Antibody Fv variants against a Sphingopyxis MPN domain-containing protein

The target is an MPN domain-containing protein from Sphingopyxis, modelled with this sequence: MAGLREQSARSPVHAGDSRLHDYLLIQLNDAPTERLHAIFVDSVSDYIADEQIADGTITHVSASLRALLAHAFEAEAHGVILAHNHPSGSSEPSAADEAFTAKIGGLLAAVDIRLHDHLIVGGGRVVSMRARGLL

The starting Fv, with its heavy chain (HC) and light chain (LC) each numbered sequentially, is: VH: EVQLVQSGAEVKKPGSSVKVSCKASGYSFGEDFISWVRQAPGQGLEWMGEIFPLIGFTYYAQKFQGRVTITADESTSTAYMELSSLRSEDTAVYYCARDDIGDFHLDYWGQGTLVTVSS VL: NFMLTQPHSVSESPGKTVTISCTRSSGGDIRGDVQWYQQRPGSAPTTVIYRGDERPSGVPDRFSGSIDSSSNSASLTISGLKTEDEADYYCQSSDKSQTHLVFGGGTKLTVL

Structure prediction before any mutation:
Amino acid sequence: MAGLREQSARSPVHAGDSRLHDYLLIQLNDAPTERLHAIFVDSVSDYIADEQIADGTITHVSASLRALLAHAFEAEAHGVILAHNHPSGSSEPSAADEAFTAKIGGLLAAVDIRLHDHLIVGGGRVVSMRARGLL
Amino acid sequence: EVQLVQSGAEVKKPGSSVKVSCKASGYSFGEDFISWVRQAPGQGLEWMGEIFPLIGFTYYAQKFQGRVTITADESTSTAYMELSSLRSEDTAVYYCARDDIGDFHLDYWGQGTLVTVSS
Amino acid sequence: NFMLTQPHSVSESPGKTVTISCTRSSGGDIRGDVQWYQQRPGSAPTTVIYRGDERPSGVPDRFSGSIDSSSNSASLTISGLKTEDEADYYCQSSDKSQTHLVFGGGTKLTVL
């Protein structure tokens, strides 16, 4: 998918960007399983890369954390925006999402990477955890 | 199949330290947190802390901060828990468990290591 | 910092239904991040419920979990009780502000 990369090549990407939201809706909204996606940015929030970190994490999410860190290091990222979907169609952050986000934020901070936001995709909507005061 | 195999039982004197090992197999060791949980005889479960082995990142329970050190060696797929300044109330079975971080679900547990602290 | 409170023991006859409660102390609301572990004597715990109401593969559907926001509690329900269900049961949740795991005190289930 070239759309996000081309749209963001010259400007900062932030969690409220409508083009980012449109992209995430295309990638995640109708996925039949939970998918975790990461958008990597540099020190001035310019887009570097984005990757699907996990798909079908019914049993656990551990492979996605290794993949997240590996991609972040390869990209030399200074910041990350996370996104995942709820196959139920809910865009509301769950208690598990909050606990996951807190732990991942601590992990990323330990390697000097800022977690900018975690976006929840469902029902044709994108909800920012940061805007909800959950970061 | 995921397995966590712990070191054998130990008998320790008060004031000493103990280091319990937890060797993992059947999954990529650095990809999950490993938690340490203890259980005194006839008592409940008590979380001590955890490590993310890939980068050595740790969280510790406040009760054990300053006395517990959790480490990991990726080359041997082994996590370690060291508890210092032992007292008789530290007599317990010590478990390691894999933490499914997305669900906060300790899905695989080691067999437990009995540590007895007596004079 | 919070505590999870469970009854010390419960008992019920084979074939019946038992419910074990897990109440979070003040300082926050209980939500769907509650796990339940079964521990038989001499064995490590095993998960029977996670994320409030989900069962790991291999756990019978007679084990179910629920959350009651009004009483700030979670419940483990075991229907069709069998003698092999006799064990200690622990609830567990996380203190997300400190990223710590917290266990309840445990409940001894006796099947009479």

Every structure and every judgment about binding here comes from computation, and none from experiment.

The first design pairs HC F33H with LC T99Q and is predicted to be severely damaging relative to the start, which remains the current lead. HC Phe33 originally rests against target Lys103, and LC Thr99 against target Ala102. The variant cannot be placed reliably on the target. A more polar ring or a longer side chain could upset these contacts, but their effects are not separated.

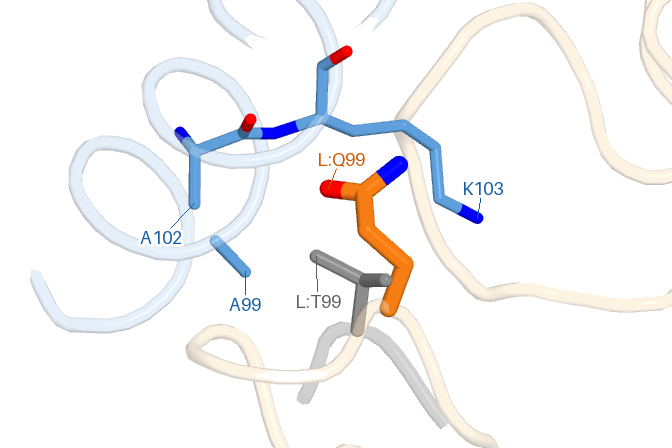
LC T99Q is overlaid on the earlier pose near target Ala99, Ala102 and Lys103, with the old side chain gray, the new one orange and target residues blue. Throughout, dashed lines are the polar contacts of just the one model drawn; the description keeps to bonds found in a majority of the models.

HC R98G with LC R31G is also predicted to be highly damaging, leaving no dependable model of the complex. LC Arg31 lies against target Ala95 and forms a salt bridge with target Glu98, which glycine cannot do. HC Arg98 has no consistent target contact, though it may support CDR-H3 from the base of the loop.

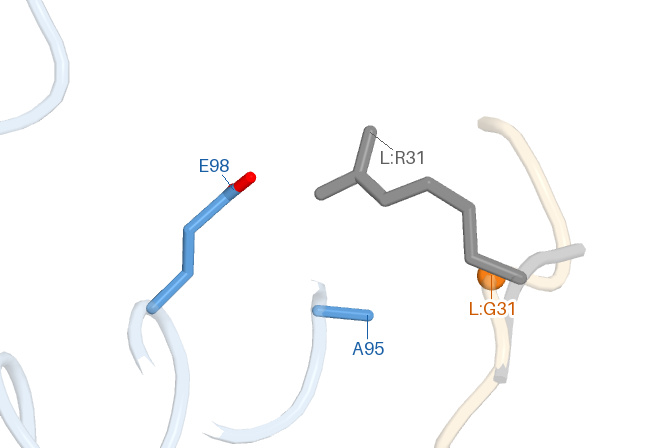
LC R31G is superimposed on the earlier pose beside target Ala95 and Glu98.

Combining HC D32P and HC F57R is predicted to do heavy damage. HC Asp32 only grazes target Ser62, while HC Phe57 covers a nonpolar helical patch at target Gly106, Leu107 and Ala110. The variant's binding mode is uncertain. Arginine would bring a charge to that patch, and proline could distort CDR-H1.

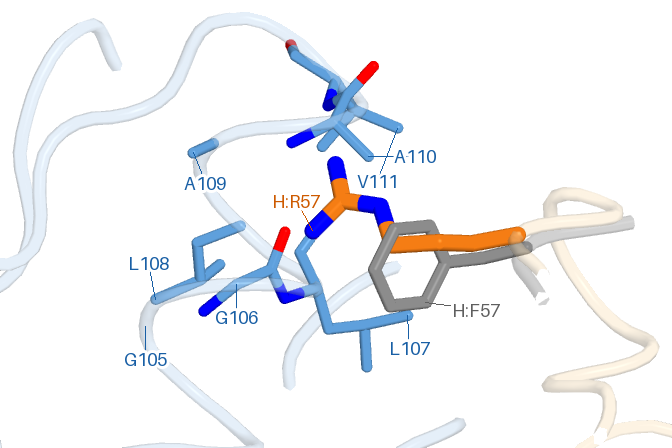
HC F57R is laid onto the earlier pose along target residues Gly105 to Val111.

On its own, HC F52L is predicted to be strongly damaging. HC Phe52 sits against target Leu65 and Leu107, spanning two helices, and with leucine no reliable complex emerges. Since leucine is also hydrophobic, the ring's size and flat shape probably matter here.

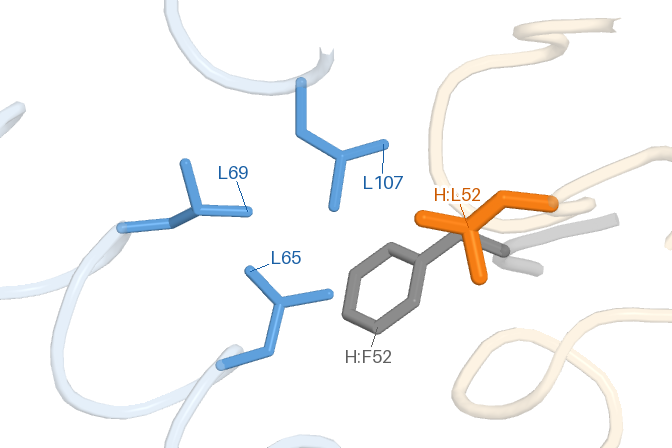
HC F52L appears with target Leu65, Leu69 and Leu107.

HC F57L together with LC K96H is predicted to be advantageous, and this design becomes the current lead. HC Leu57 keeps the packing against target Leu107 and Ala110 but gives up Gly106. LC Lys96 had a salt bridge with target Glu98, whereas histidine merely brushes target Ala102. Elsewhere, HC Glu74 gains a salt bridge with target Arg66, HC Asp103 meets target His60 and LC Gln98 meets target Ala99, while LC Thr99 leaves target Ala102. The benefit may come from this wider resettling, and neither substitution can be credited alone.

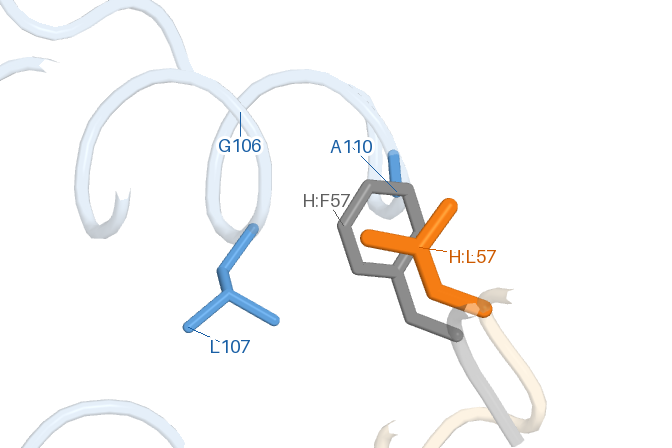
HC F57L is shown beside target Gly106, Leu107 and Ala110.

The next design, HC L57V with LC Q98L, is predicted to be damaging. Valine reaches the same target residues as HC Leu57, but LC Leu98 retains target Ala99 and Ala102 without glutamine's contact with Lys103. Packing also lapses between HC Leu54 and target Leu69, HC Ile101 and target Leu65, and HC Asp103 and target His60, suggesting a generally looser fit.

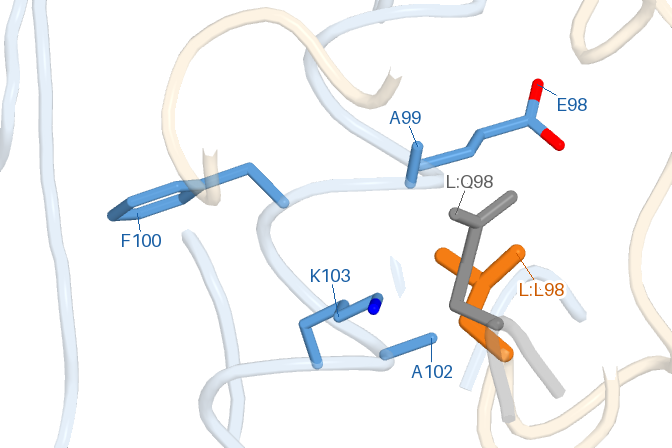
LC Q98L is drawn with target residues including Ala99, Ala102 and Lys103.

HC D32Y is predicted to be advantageous and is carried into the current lead. The aspartate has no lasting target contact, whereas tyrosine settles against target Ser62. HC Asp103 shifts from target His60 to Thr59, and HC Leu54 loses target Leu69. The larger aromatic side chain plausibly fills space that aspartate leaves empty.

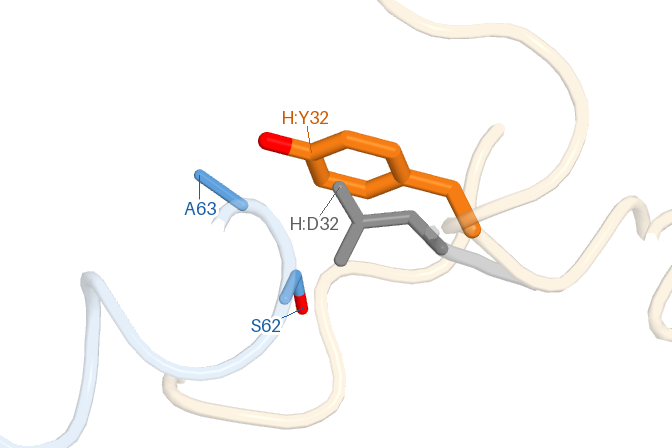
HC D32Y is seen next to target Ser62 and Ala63.

For HC D100N with LC H96W, the predicted effect is severely damaging, and the complex is too uncertain to read. In the current lead, HC Asp100 hydrogen-bonds to target Ser62 and LC His96 lightly touches target Ala102. Neutral asparagine may accept that bond less well, or tryptophan may be too bulky.

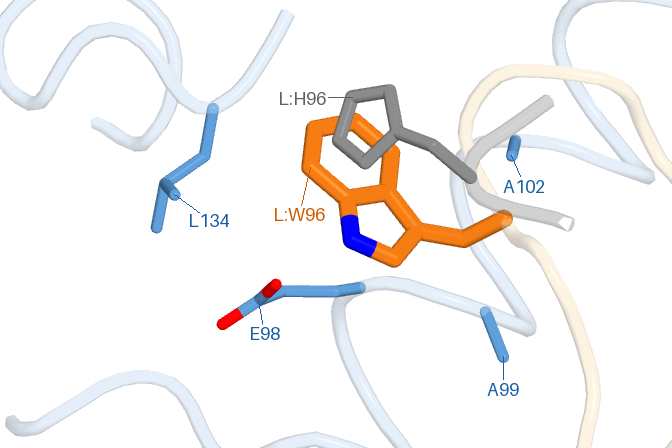
LC H96W appears among target Glu98, Ala99, Ala102 and Leu134.

HC S28G plus HC D103G is predicted to be damaging. HC Ser28 skims target Arg66 and HC Asp103 leans on target Thr59, but neither glycine holds a contact. The salt bridge from HC Glu31 to target Arg66 also disappears. Lost side chains and more flexible loops could both contribute.

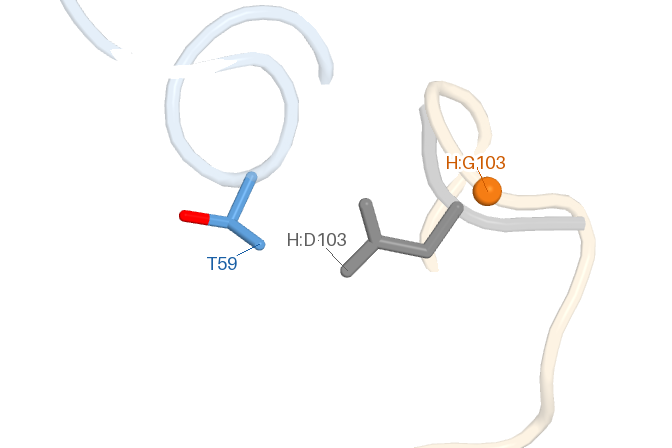
HC D103G is shown with target Thr59.

A design carrying HC L57W and LC G32V is predicted to be very damaging and yields no trustworthy placement. HC Leu57 fits against target Leu107 and Ala110, and LC Gly32 just reaches target Ala95. Both substitutions add bulk, so crowding at either site is possible, and valine may also resist a backbone shape that glycine allows.

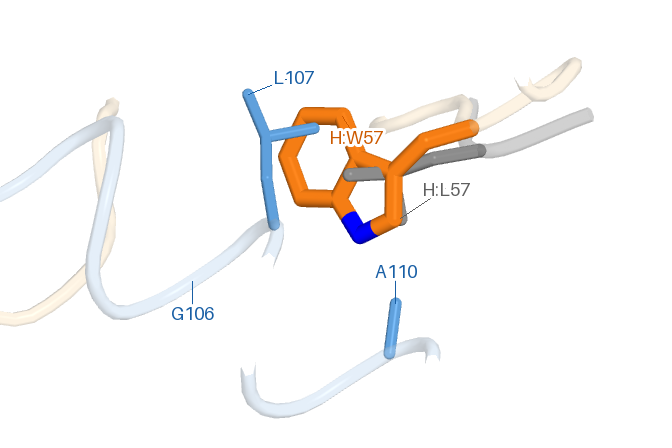
HC L57W is pictured with target Gly106, Leu107 and Ala110.

Pairing HC E31Y with HC F104W is likewise predicted to be highly damaging, with no clear binding mode. HC Glu31 engages target Arg66 through packing, a salt bridge and a hydrogen bond to its backbone, and tyrosine cannot supply the charge. HC Phe104 nests against target Ala96, Ala99 and Phe100, where a larger ring may not fit.

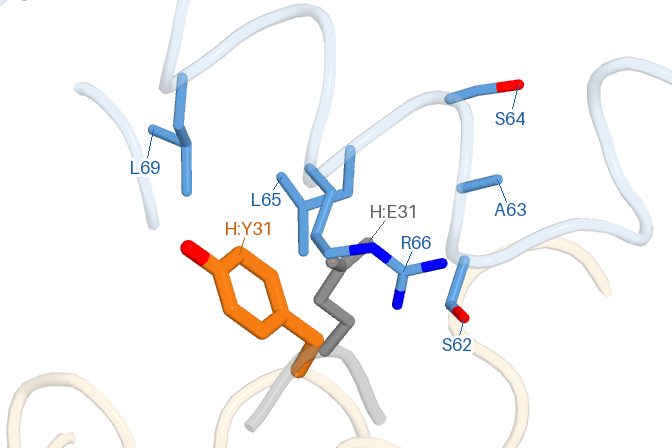
HC E31Y is drawn near target residues including Ser62, Leu65, Arg66 and Leu69.

HC S28V with HC F104G is predicted to cause severe damage, and again the Fv cannot be positioned with confidence. Glycine removes the ring that meets target Ala96, Ala99 and Phe100. That seems a likelier cause than altering the faint contact of HC Ser28 with target Arg66, although neither substitution is tested alone.

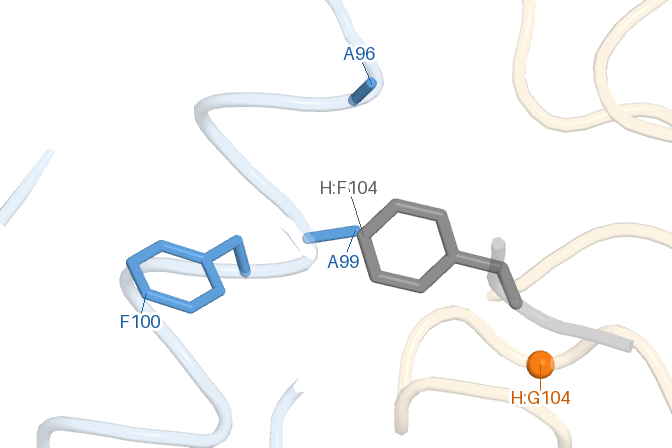
HC F104G appears beside target Ala96, Ala99 and Phe100.

The single substitution LC D33L is predicted to be damaging, so the current lead stands. Aspartate only grazes target Ala95 and Ala99, while leucine presses against target Ala95 and Ala96. Target Lys103 gains a salt bridge from HC Asp99 and packing from HC Phe104. However, HC Leu57 loses target Ala110, HC Asp103 loses target Thr59 and HC Phe104 loses target Ala96, and these losses appear to outweigh the gains.

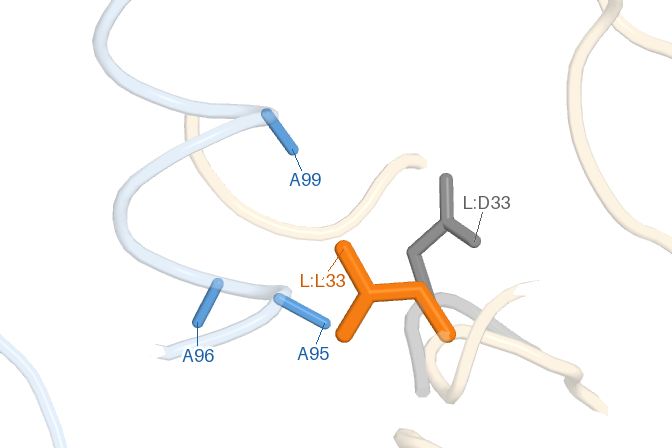
LC D33L is shown with target Ala95, Ala96 and Ala99.

HC D99Y together with LC D33L is predicted to be advantageous, and both enter the current lead. LC Leu33 again replaces aspartate's light touch with packing against target Ala95 and Ala96, now without the losses elsewhere. HC Asp99 has no steady contact in the preceding lead, and tyrosine only brushes target Lys103. Comparison with LC D33L alone shows that HC D99Y makes the difference in this background, though so slight a contact does not explain why.

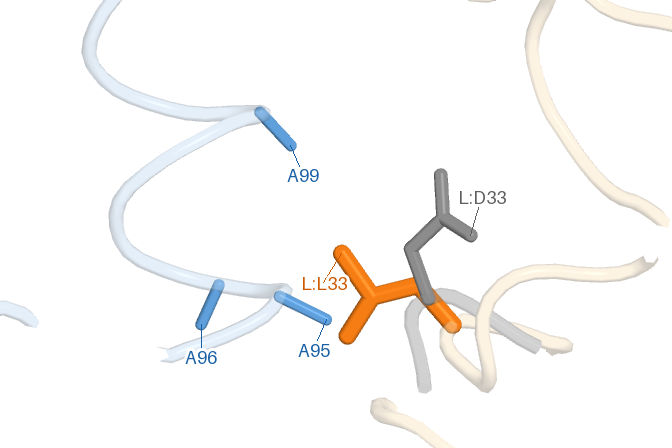
LC D33L is viewed in this design alongside target Ala95, Ala96 and Ala99.

HC E50R is predicted to be strongly damaging, with no reliable complex. HC Glu50 forms a salt bridge with target Lys103, so reversing its charge probably turns attraction into repulsion while adding bulk.

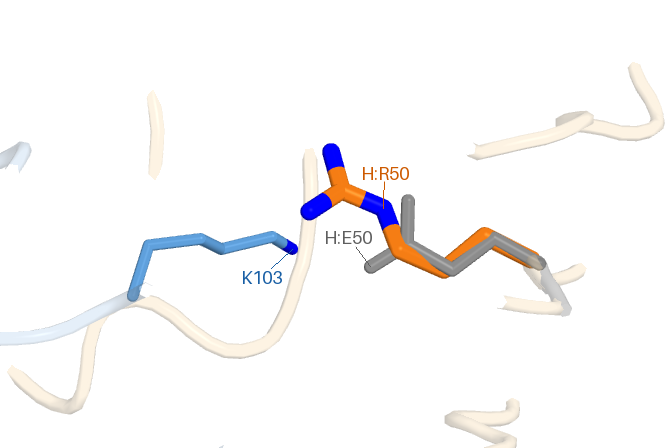
HC E50R is overlaid on the earlier pose next to target Lys103.

The best design overall carries HC D32Y, F57L and D99Y with LC D33L and K96H. It has a confidently modelled interface and is predicted to be highly advantageous over the start: VH: EVQLVQSGAEVKKPGSSVKVSCKASGYSFGEYFISWVRQAPGQGLEWMGEIFPLIGLTYYAQKFQGRVTITADESTSTAYMELSSLRSEDTAVYYCARYDIGDFHLDYWGQGTLVTVSS VL: NFMLTQPHSVSESPGKTVTISCTRSSGGDIRGLVQWYQQRPGSAPTTVIYRGDERPSGVPDRFSGSIDSSSNSASLTISGLKTEDEADYYCQSSDHSQTHLVFGGGTKLTVL

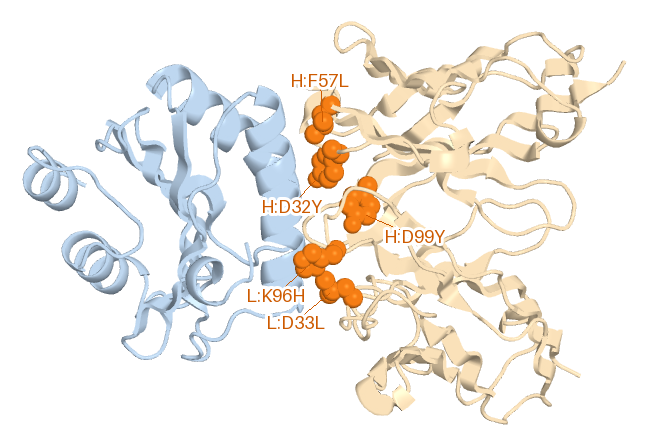
The whole final complex shows the target in pale blue and the binder in pale orange, with side chains that differ from the start as orange spheres.

Against this target, the predictions favor closely fitted hydrophobic side chains over the helices. The clearest case is the aromatic ring of HC Phe52 on target Leu65 and Leu107. Around it, HC Phe33 covers target Lys103 and Leu107, HC Ile101 reaches from target Val61 and Leu65 to Phe100 and Ile104, and HC Phe104 lies on target Ala96, Ala99 and Phe100. Tyrosine is favored at HC 32, beside target Ser62. Leucine fares best at HC 57, though always changed alongside another position, and leucine at LC 33 is favored only with HC Tyr99.

The predictions also favor complementary polar partners, most clearly HC Glu50 for target Lys103. The best design also places HC Glu31 and HC Glu74 at target Arg66, LC Arg31 at target Glu98, HC Asp100 at target Ser62 and LC Gln98 at target Lys103. The changes most clearly disfavored are a positive charge at HC 50 and loss of the ring at HC 52. Paired substitutions argue more tentatively against replacing contact residues with glycine, putting arginine or tryptophan at HC 57, or resizing HC Phe104.